The target is an NlpC/P60 domain-containing protein from Paenibacillaceae, and the sequence shown may be a single domain of it. Its binding site spans a helix and neighbouring strands and loops, mixing nonpolar patches with charged side chains.

Target sequence: MKKKSFIFVALAASISFGSLNVSSISAASQSTAVQTSNLRENVINSGMKYLGTPYEFGSSRSNTQTFDCSDFVRQAYKEGTGVTIPPDSRKQGAYVKENGSHTKNWQELKPGDIMFFMSYRGNNESSYTGIDKNTARITHNGIYLGNGKILHTYSKKSGGVRIDNIPGTQWEKRFLFGGSTLN

Starting minibinder, 69 residues: QPMPLSEMSAFQMFRLIEYIKAVERKQGKAAGAALKQEYLDNDTDPDAIKAFLRLVSSSDKDDADDASN

Predicted starting complex, target first:
């Protein structure tokens, strides 16, 4: 009995593994539920392997030595789900809107969802209030981790693939919408 | 006993770090540091410890104001 591990288990991990209900149902149900619910965790775990990988604008999609924002997201989804999503952030945004669920409220996102952003306009909220975010150009994206955190890469100066906060930062101001094709 | 770091996925480590931060906010830095140290002391695998500390560092980075793309 791992009582001291309950802390992080209480968040998510024990839901599927602890549900050994009536034997025959739980075995089949857990296999199906684990496969479906684990896709989001697979995407995140796949992406986290690349923490610190250098940024390169226009990075080759045929290797993992460098990433730009959408190359990173594409790689994490390919490794985590087996599905190759489109190669750039604008096409990934369209793909999510056409084939999945999306929201303009980042607080409704689930871990593994893709976040899409407009260009930086400054640190003040007033720099963004006149912008129609329904038509704004997507220039950046990343993977939502939950807890107001994003996994992404956006510049050489930032040190490559990294984790950043959403609330109170430029990322909150620049956020357009997010979602995924995952359930 | 806490789950060994070597048995955690990267996402499980992330959630642990977020929980440690919540403890720091609610109970103070000493309580958070004690909880963090409990997990570090519970595992001798140097690769797991390095992975955890690297993720702690990445999670604590101050955001740059640089825009990308």
């Amino acid at each position: 009995m791992k009582k001291k591990s309950f802390i992080f288990v209480a968040l998510a991990a024990s839901i599927s593994f602890g549900s050994l209900n009536v034997s025959s149902i739980s075995a089949a149900s857990q296999s199906t539920a684990v496969q479906t619910s684990n896709l989001r965790e697979n995407v995140i775990n796949s992406g986290m392997k690349y923490l610190g990988t250098p940024y390169e604008f226009g990075s080759s999609r045929s290797n993992t030595q460098t990433f730009d924002c959408s190359d990173f997201v594409r790689q994490a989804y390919k490794e985590g789900t087996g599905v190759t999503i489109p190669p750039d952030s604008r096409k990934q945004g369209a793909y999510v809107k056409e084939n999945g669920s999306h929201t303009k409220n980042w607080q409704e996102l689930k871990p593994g969802d893709i976040m899409f952003f407009m260009s930086y306009r400054g640190n003040n909220e007033s720099s963004y209030t006149g912008i129609d975010k329904n038509t704004a150009r997507i220039t950046h994206n990343g993977i939502y981790l939950g807890n107001g955190k994003i996994l992404h890469t956006y510049s050489k100066k930032s040190g490559g693939v990294r984790i950043d906060n959403i609330p109170g930062t430029q990322w909150e101001k620049r956020f357009l919408f997010g979602g995924s094709t995952l359930n | 006993q806490p789950m060994p770091l070597s048995e955690m996925s990267a996402f499980q480590m992330f959630r642990l770090i977020e929980y440690i931060k919540a403890v720091e906010r609610k109970q103070g830095k000493a309580a958070g540091a004690a909880l963090k140290q409990e997990y570090l002391d519970n595992d001798t695998d140097p690769d797991a410890i390095k992975a955890f500390l690297r993720l702690v560092s990445s999670s604590d980075k101050d955001d740059a104001d640089d825009a990308s793309n």

All structures and binding effects described here are computed predictions, not experimental measurements.

At the start, binder helix 1 places A10, F11, F14 and E18 against the target, while binder helix 3 reaches target L51 and R162. Each trial mutates the parent, meaning the best binder so far.

## Trial 1

Problem: What follows from changing F to L at position 14 and E to P at position 18, both in helix 1?

Solution: The pair is predicted to be deleterious, and the parent stays. In the parent, binder F14 rests against target M48, L145 and K149, while binder E18 touches target N147 and forms a salt bridge with K149. The variant cannot be placed reliably. Proline may disturb the helix and leucine may cover less surface, but their effects cannot be separated.

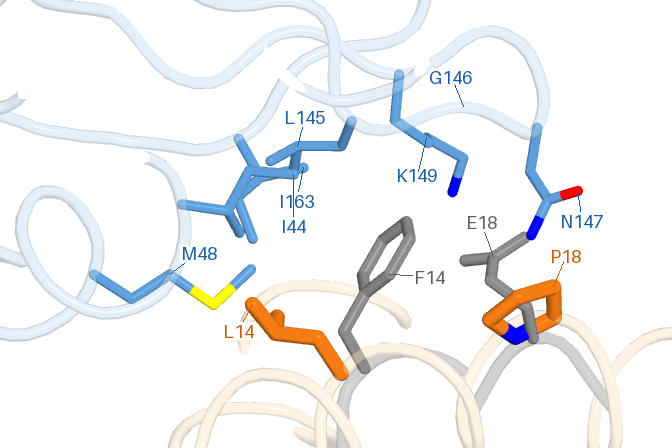
F to L at position 14 and E to P at position 18, overlaid on the parent's pose, with old side chains gray, new ones orange and target residues, including M48, L145 and K149, blue. Dashes in these pictures mark polar contacts in a single prediction; the text goes by what most predictions agree on, which may be fewer bonds.

## Trial 2

Problem: How does the binder fare with Q to N at position 12 in helix 1 and E to M at position 38 in helix 2?

Solution: It ranks about the same, so neither mutation is kept. Binder N12 meets target F17, where Q12 has no lasting partner, but this brings no evident benefit. Position 38 makes no stable target contact with either side chain.

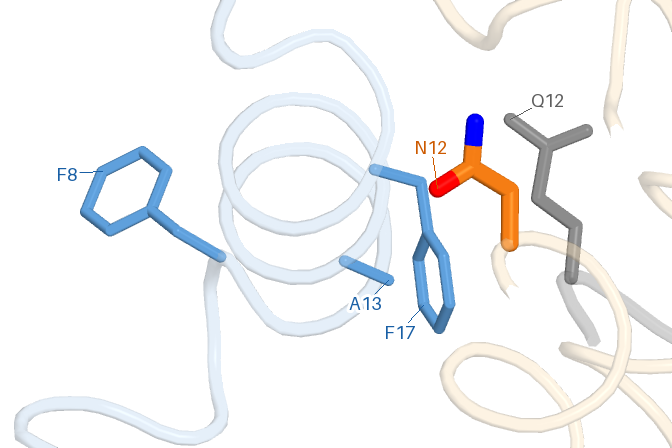
Q to N at position 12, with target F8, A13 and F17.

## Trial 3

Problem: What is the effect of D to A at position 66, late in helix 3?

Solution: This mutation is expected to enhance affinity and is carried forward. Binder D66 has no consistent contact, whereas A66 grazes target Y120, N123 and Q170 in a shifted pose. Such light contacts explain little, so the gain may come from removing a charge or from alanine's preference for helices.

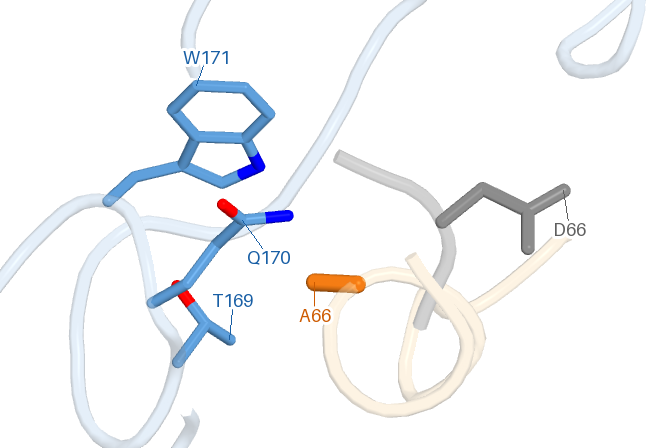
D to A at position 66, with the old binder overlaid on the new pose beside target T169, Q170 and W171.

## Trial 4

Problem: Where does D to A at position 62, also in helix 3, place the design?

Solution: It ranks far better and becomes the parent. Unlike D62, which holds no steady contact, binder A62 sits against target I163 and D164 and makes a backbone hydrogen bond to target N165. As the pose shifts, binder E18, R54 and L55 gain packing against target K149, L51 and M48, respectively. A small, uncharged side chain probably lets the helix approach a strand where target D164 would repel aspartate.

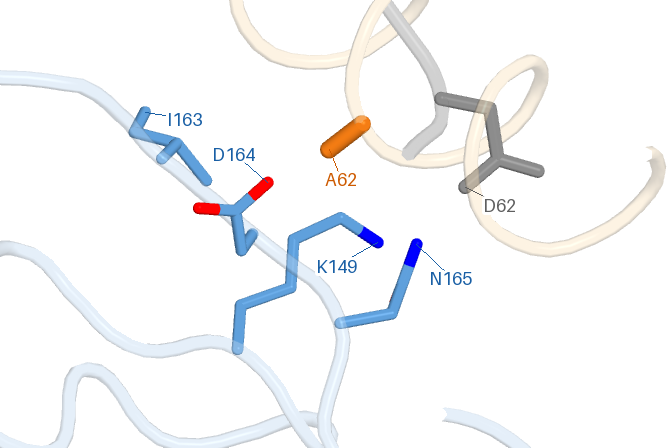
D to A at position 62, with target I163, D164 and N165.

## Trial 5

Problem: Does M to I at position 3, in the binder's opening loop, matter?

Solution: The swap is predicted to be neutral and is not retained. Although the pose moves, neither nonpolar side chain settles against the target.

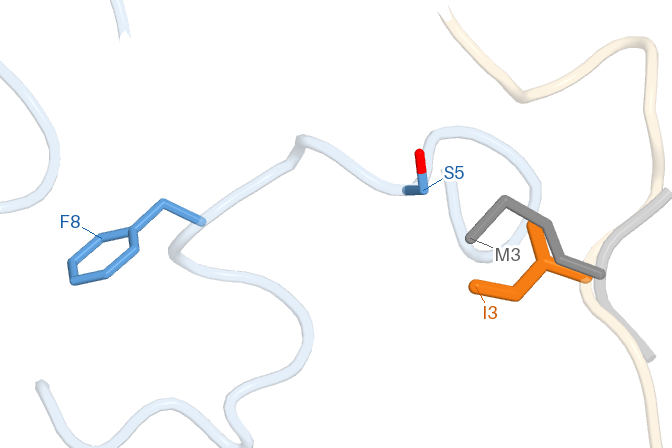
M to I at position 3, with target S5 and F8.

## Trial 6

Problem: What happens with S to D at position 59 in helix 3?

Solution: The mutation is expected to reduce affinity sharply, so the parent stands. Binder S59 only brushes target K149, while D59 forms a salt bridge with it. However, the pose shifts and binder E18 loses its packing against that lysine. The new carboxylate may compete with E18, or cost more to strip of water than the bridge repays.

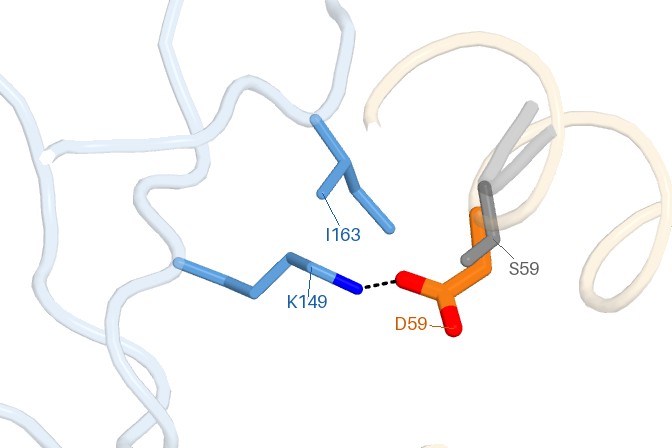
S to D at position 59, with target K149 and I163.

## Trial 7

Problem: How do F to Y at position 11 in helix 1 and K to R at position 61 in helix 3 perform together?

Solution: The ranking is essentially unchanged, and both are dropped. Binder Y11 preserves the phenylalanine's packing against target E41, I44 and P111 and its backbone hydrogen bond to N45. Binder R61 adds a salt bridge to target D164 and a hydrogen bond to the I163 backbone but, like lysine, lies near the positive target R162. The shifted pose also lets binder S9 hydrogen-bond to target N45. These extra polar contacts may merely replace interactions with water.

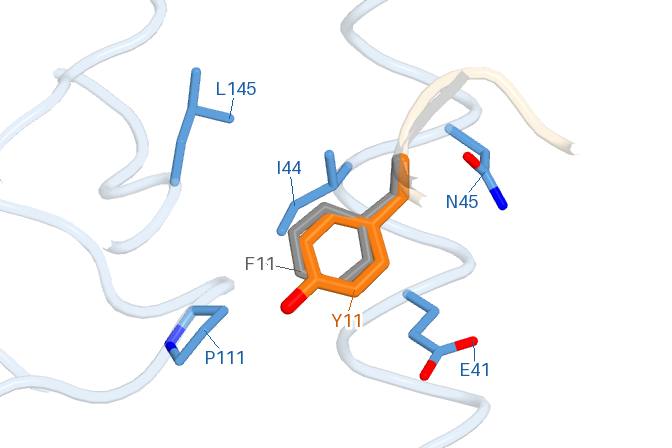
F to Y at position 11, with target E41, I44, N45 and P111.

## Trial 8

Problem: What does E to R at position 18 in helix 1 do?

Solution: It is predicted to be strongly deleterious and is discarded. Binder E18 lies against target N147 and K149 and pairs with the lysine's charge, whereas the R18 variant has no dependable pose. Reversing the charge probably turns attraction into repulsion. The proline in trial 1 removes the same carboxylate, consistent with a need for this salt bridge.

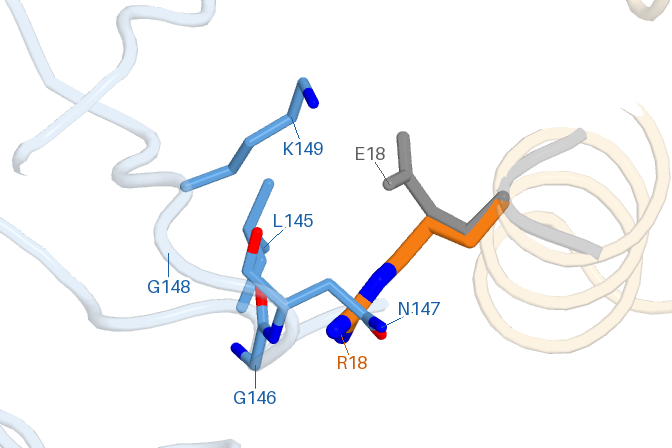
E to R at position 18, overlaid on the parent's pose beside target L145, N147 and K149.

## Trial 9

Problem: What results from Y to R at position 19 in helix 1 together with S to I at position 58 in helix 3?

Solution: The combination is predicted to be beneficial, and both mutations enter the parent. Binder S58 only skims target L51 and I163, while I58 packs against both. Position 19 has no persistent contact before or after. In the adjusted pose, binder S9 gains a hydrogen bond to target N45, though binder F14 and R54 lose packing against target M48 and L51, respectively. Isoleucine filling a nonpolar patch is a plausible cause, but neither mutation is tested alone.

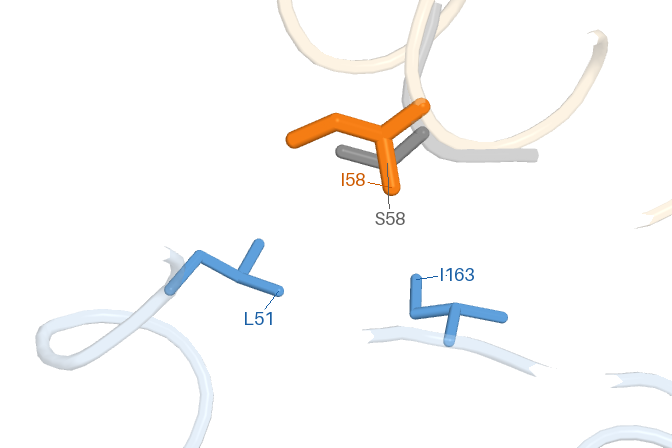
S to I at position 58, with target L51 and I163.

## Trial 10

Problem: How does E to D at position 7, in the opening loop, compare with the parent?

Solution: The two rank about equally, and the parent remains. The mutation shortens an acidic side chain that has no regular target partner at either length.

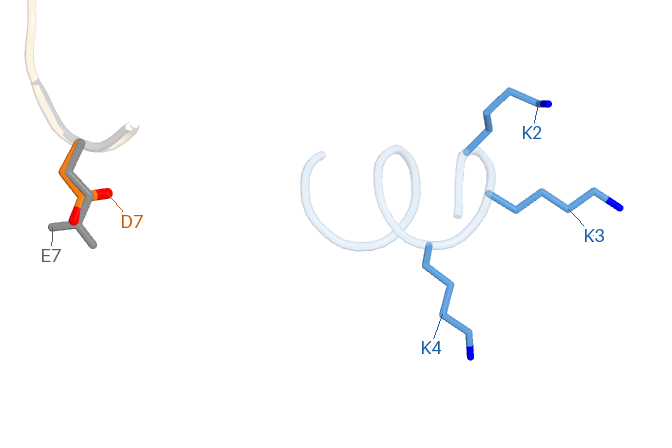
E to D at position 7, with target K2, K3 and K4.

## Trial 11

Problem: What does F to Y at position 11 in helix 1 do on its own?

Solution: Affinity is expected to stay much the same, so F11 remains. Binder Y11 keeps the contacts with target E41, I44, N45 and P111 and adds a hydrogen bond to the backbone of target L145. Together with trial 7, this suggests that the shared ring does the work and the hydroxyl is simply tolerated.

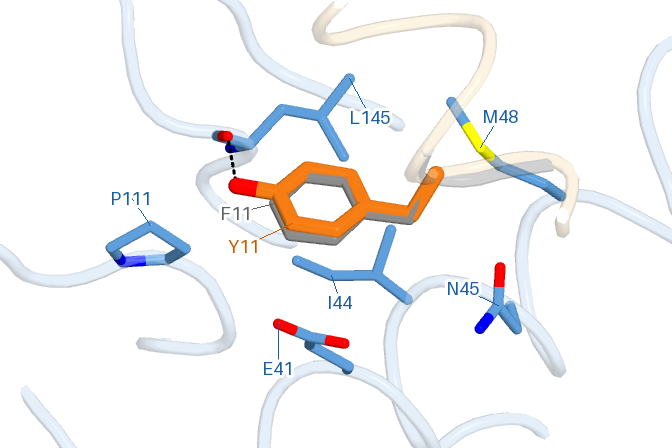
F to Y at position 11, with target E41, I44, P111 and L145.

## Trial 12

Problem: How does the design respond to A to Y at position 10 in helix 1?

Solution: The predicted effect is neutral, and alanine stays. Both binder residues touch target M48 and make a backbone hydrogen bond to target N45. Tyrosine also reaches target K49, so there appears to be room for bulk but little reward for it.

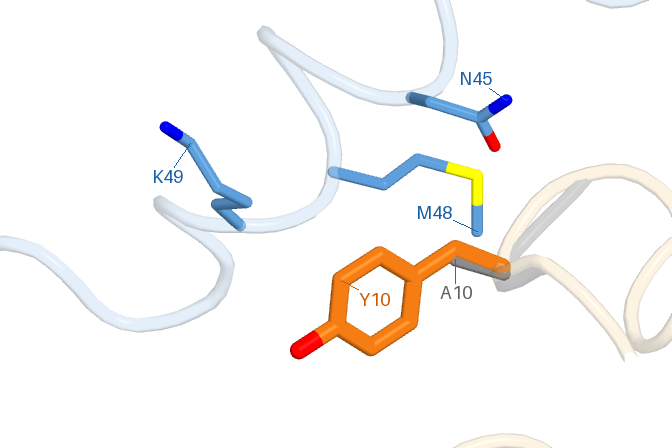
A to Y at position 10, with target N45, M48 and K49.

## Trial 13

Problem: What comes of S to A at position 6, in the opening loop?

Solution: The variant ranks roughly level with the parent and is set aside. Neither residue engages the target steadily, so the hydroxyl seems dispensable.

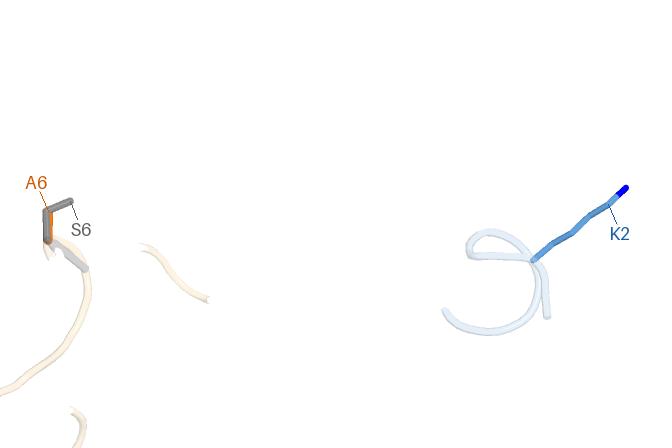
S to A at position 6, with target K2.

## Trial 14

Problem: What is the outcome of F to H at position 11 with F to I at position 14, both in helix 1?

Solution: The design ranks far worse, and both phenylalanines stay. Binder H11 retains the old contacts and adds hydrogen bonds to target E41 and the L145 backbone. Binder I14 lies against target M48 and I163, leaving the L145 and K149 surface that F14 covers, and binder S9 loses its bond to target N45. Histidine may be too polar for its patch, or isoleucine a poor substitute for a broad ring. Either or both could be responsible.

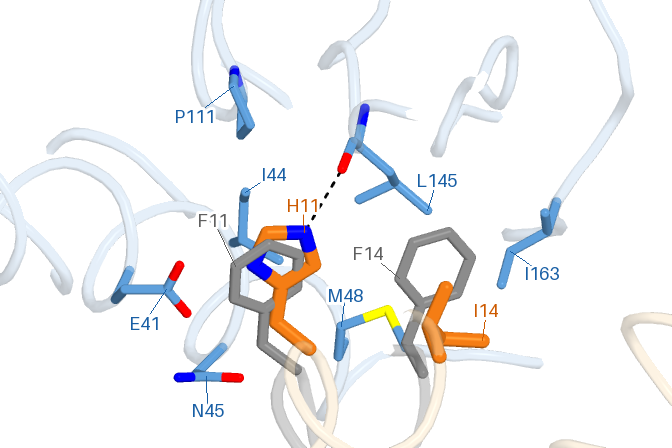
F to H at position 11 and F to I at position 14, with target E41, I44, M48, L145 and I163.

## Trial 15

Problem: Does E to Y at position 7, in the opening loop, alter the ranking?

Solution: This mutation is predicted to be neutral and is not adopted. The aromatic ring, like the glutamate it replaces, finds no lasting hold on the target.

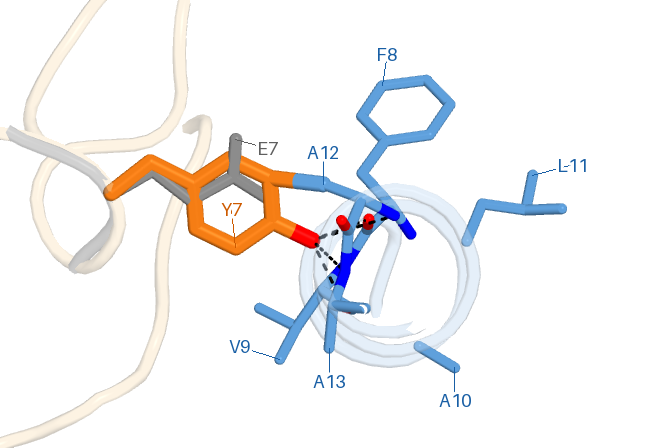
E to Y at position 7, with the old binder overlaid on the new pose beside target F8 through A13.

## Trial 16

Problem: What follows from E to Q at position 7 in the opening loop and A to D at position 67 in helix 3?

Solution: Little change in affinity is expected, and the parent is retained. One mutation removes a negative charge and the other adds one, but neither position contacts the target consistently before or after.

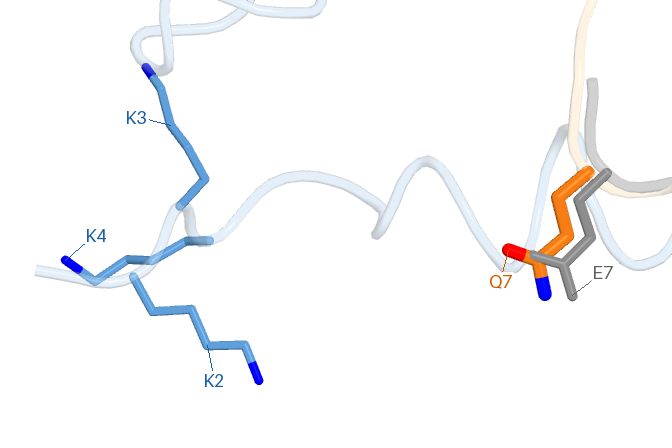
E to Q at position 7, with target K2, K3 and K4.

## What the predictions favor

The best design is the one from trial 9, which ranks far better than the start and has a confidently predicted interface. It carries Y to R at position 19, S to I at position 58, and D to A at positions 62 and 66.

Final sequence: QPMPLSEMSAFQMFRLIERIKAVERKQGKAAGAALKQEYLDNDTDPDAIKAFLRLVSISDKADADAASN

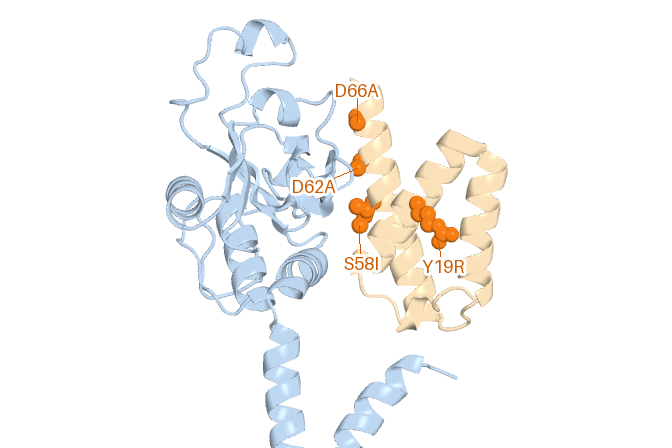
The final complex, with the target pale blue, the binder pale orange and side chains that differ from the start as orange spheres.

On binder helix 1, the predictions favor phenylalanine or tyrosine at position 11 against target E41, I44 and P111, and glutamate at position 18 to pair with target K149. Phenylalanine also appears preferred at position 14, over target L145 and K149, although it is only ever replaced alongside another mutation. Binder S9 and A10 add hydrogen bonds to target N45, and binder R15 bridges to target E41.

On binder helix 3, they favor small, uncharged residues at position 66 and especially position 62, near target I163 to N165, and probably a nonpolar side chain at position 58 against target L51 and I163. Binder L55 covers target M48, while binder D63 and D65 pair with target K149 and R162, respectively.

The predictions argue against a positive charge at position 18, probably proline there too, aspartate at positions 59, 62 or 66, and trading both phenylalanines for smaller residues. The loop mutations at positions 3, 6 and 7 make little difference, and an added hydrogen bond or salt bridge does not by itself mean higher predicted affinity.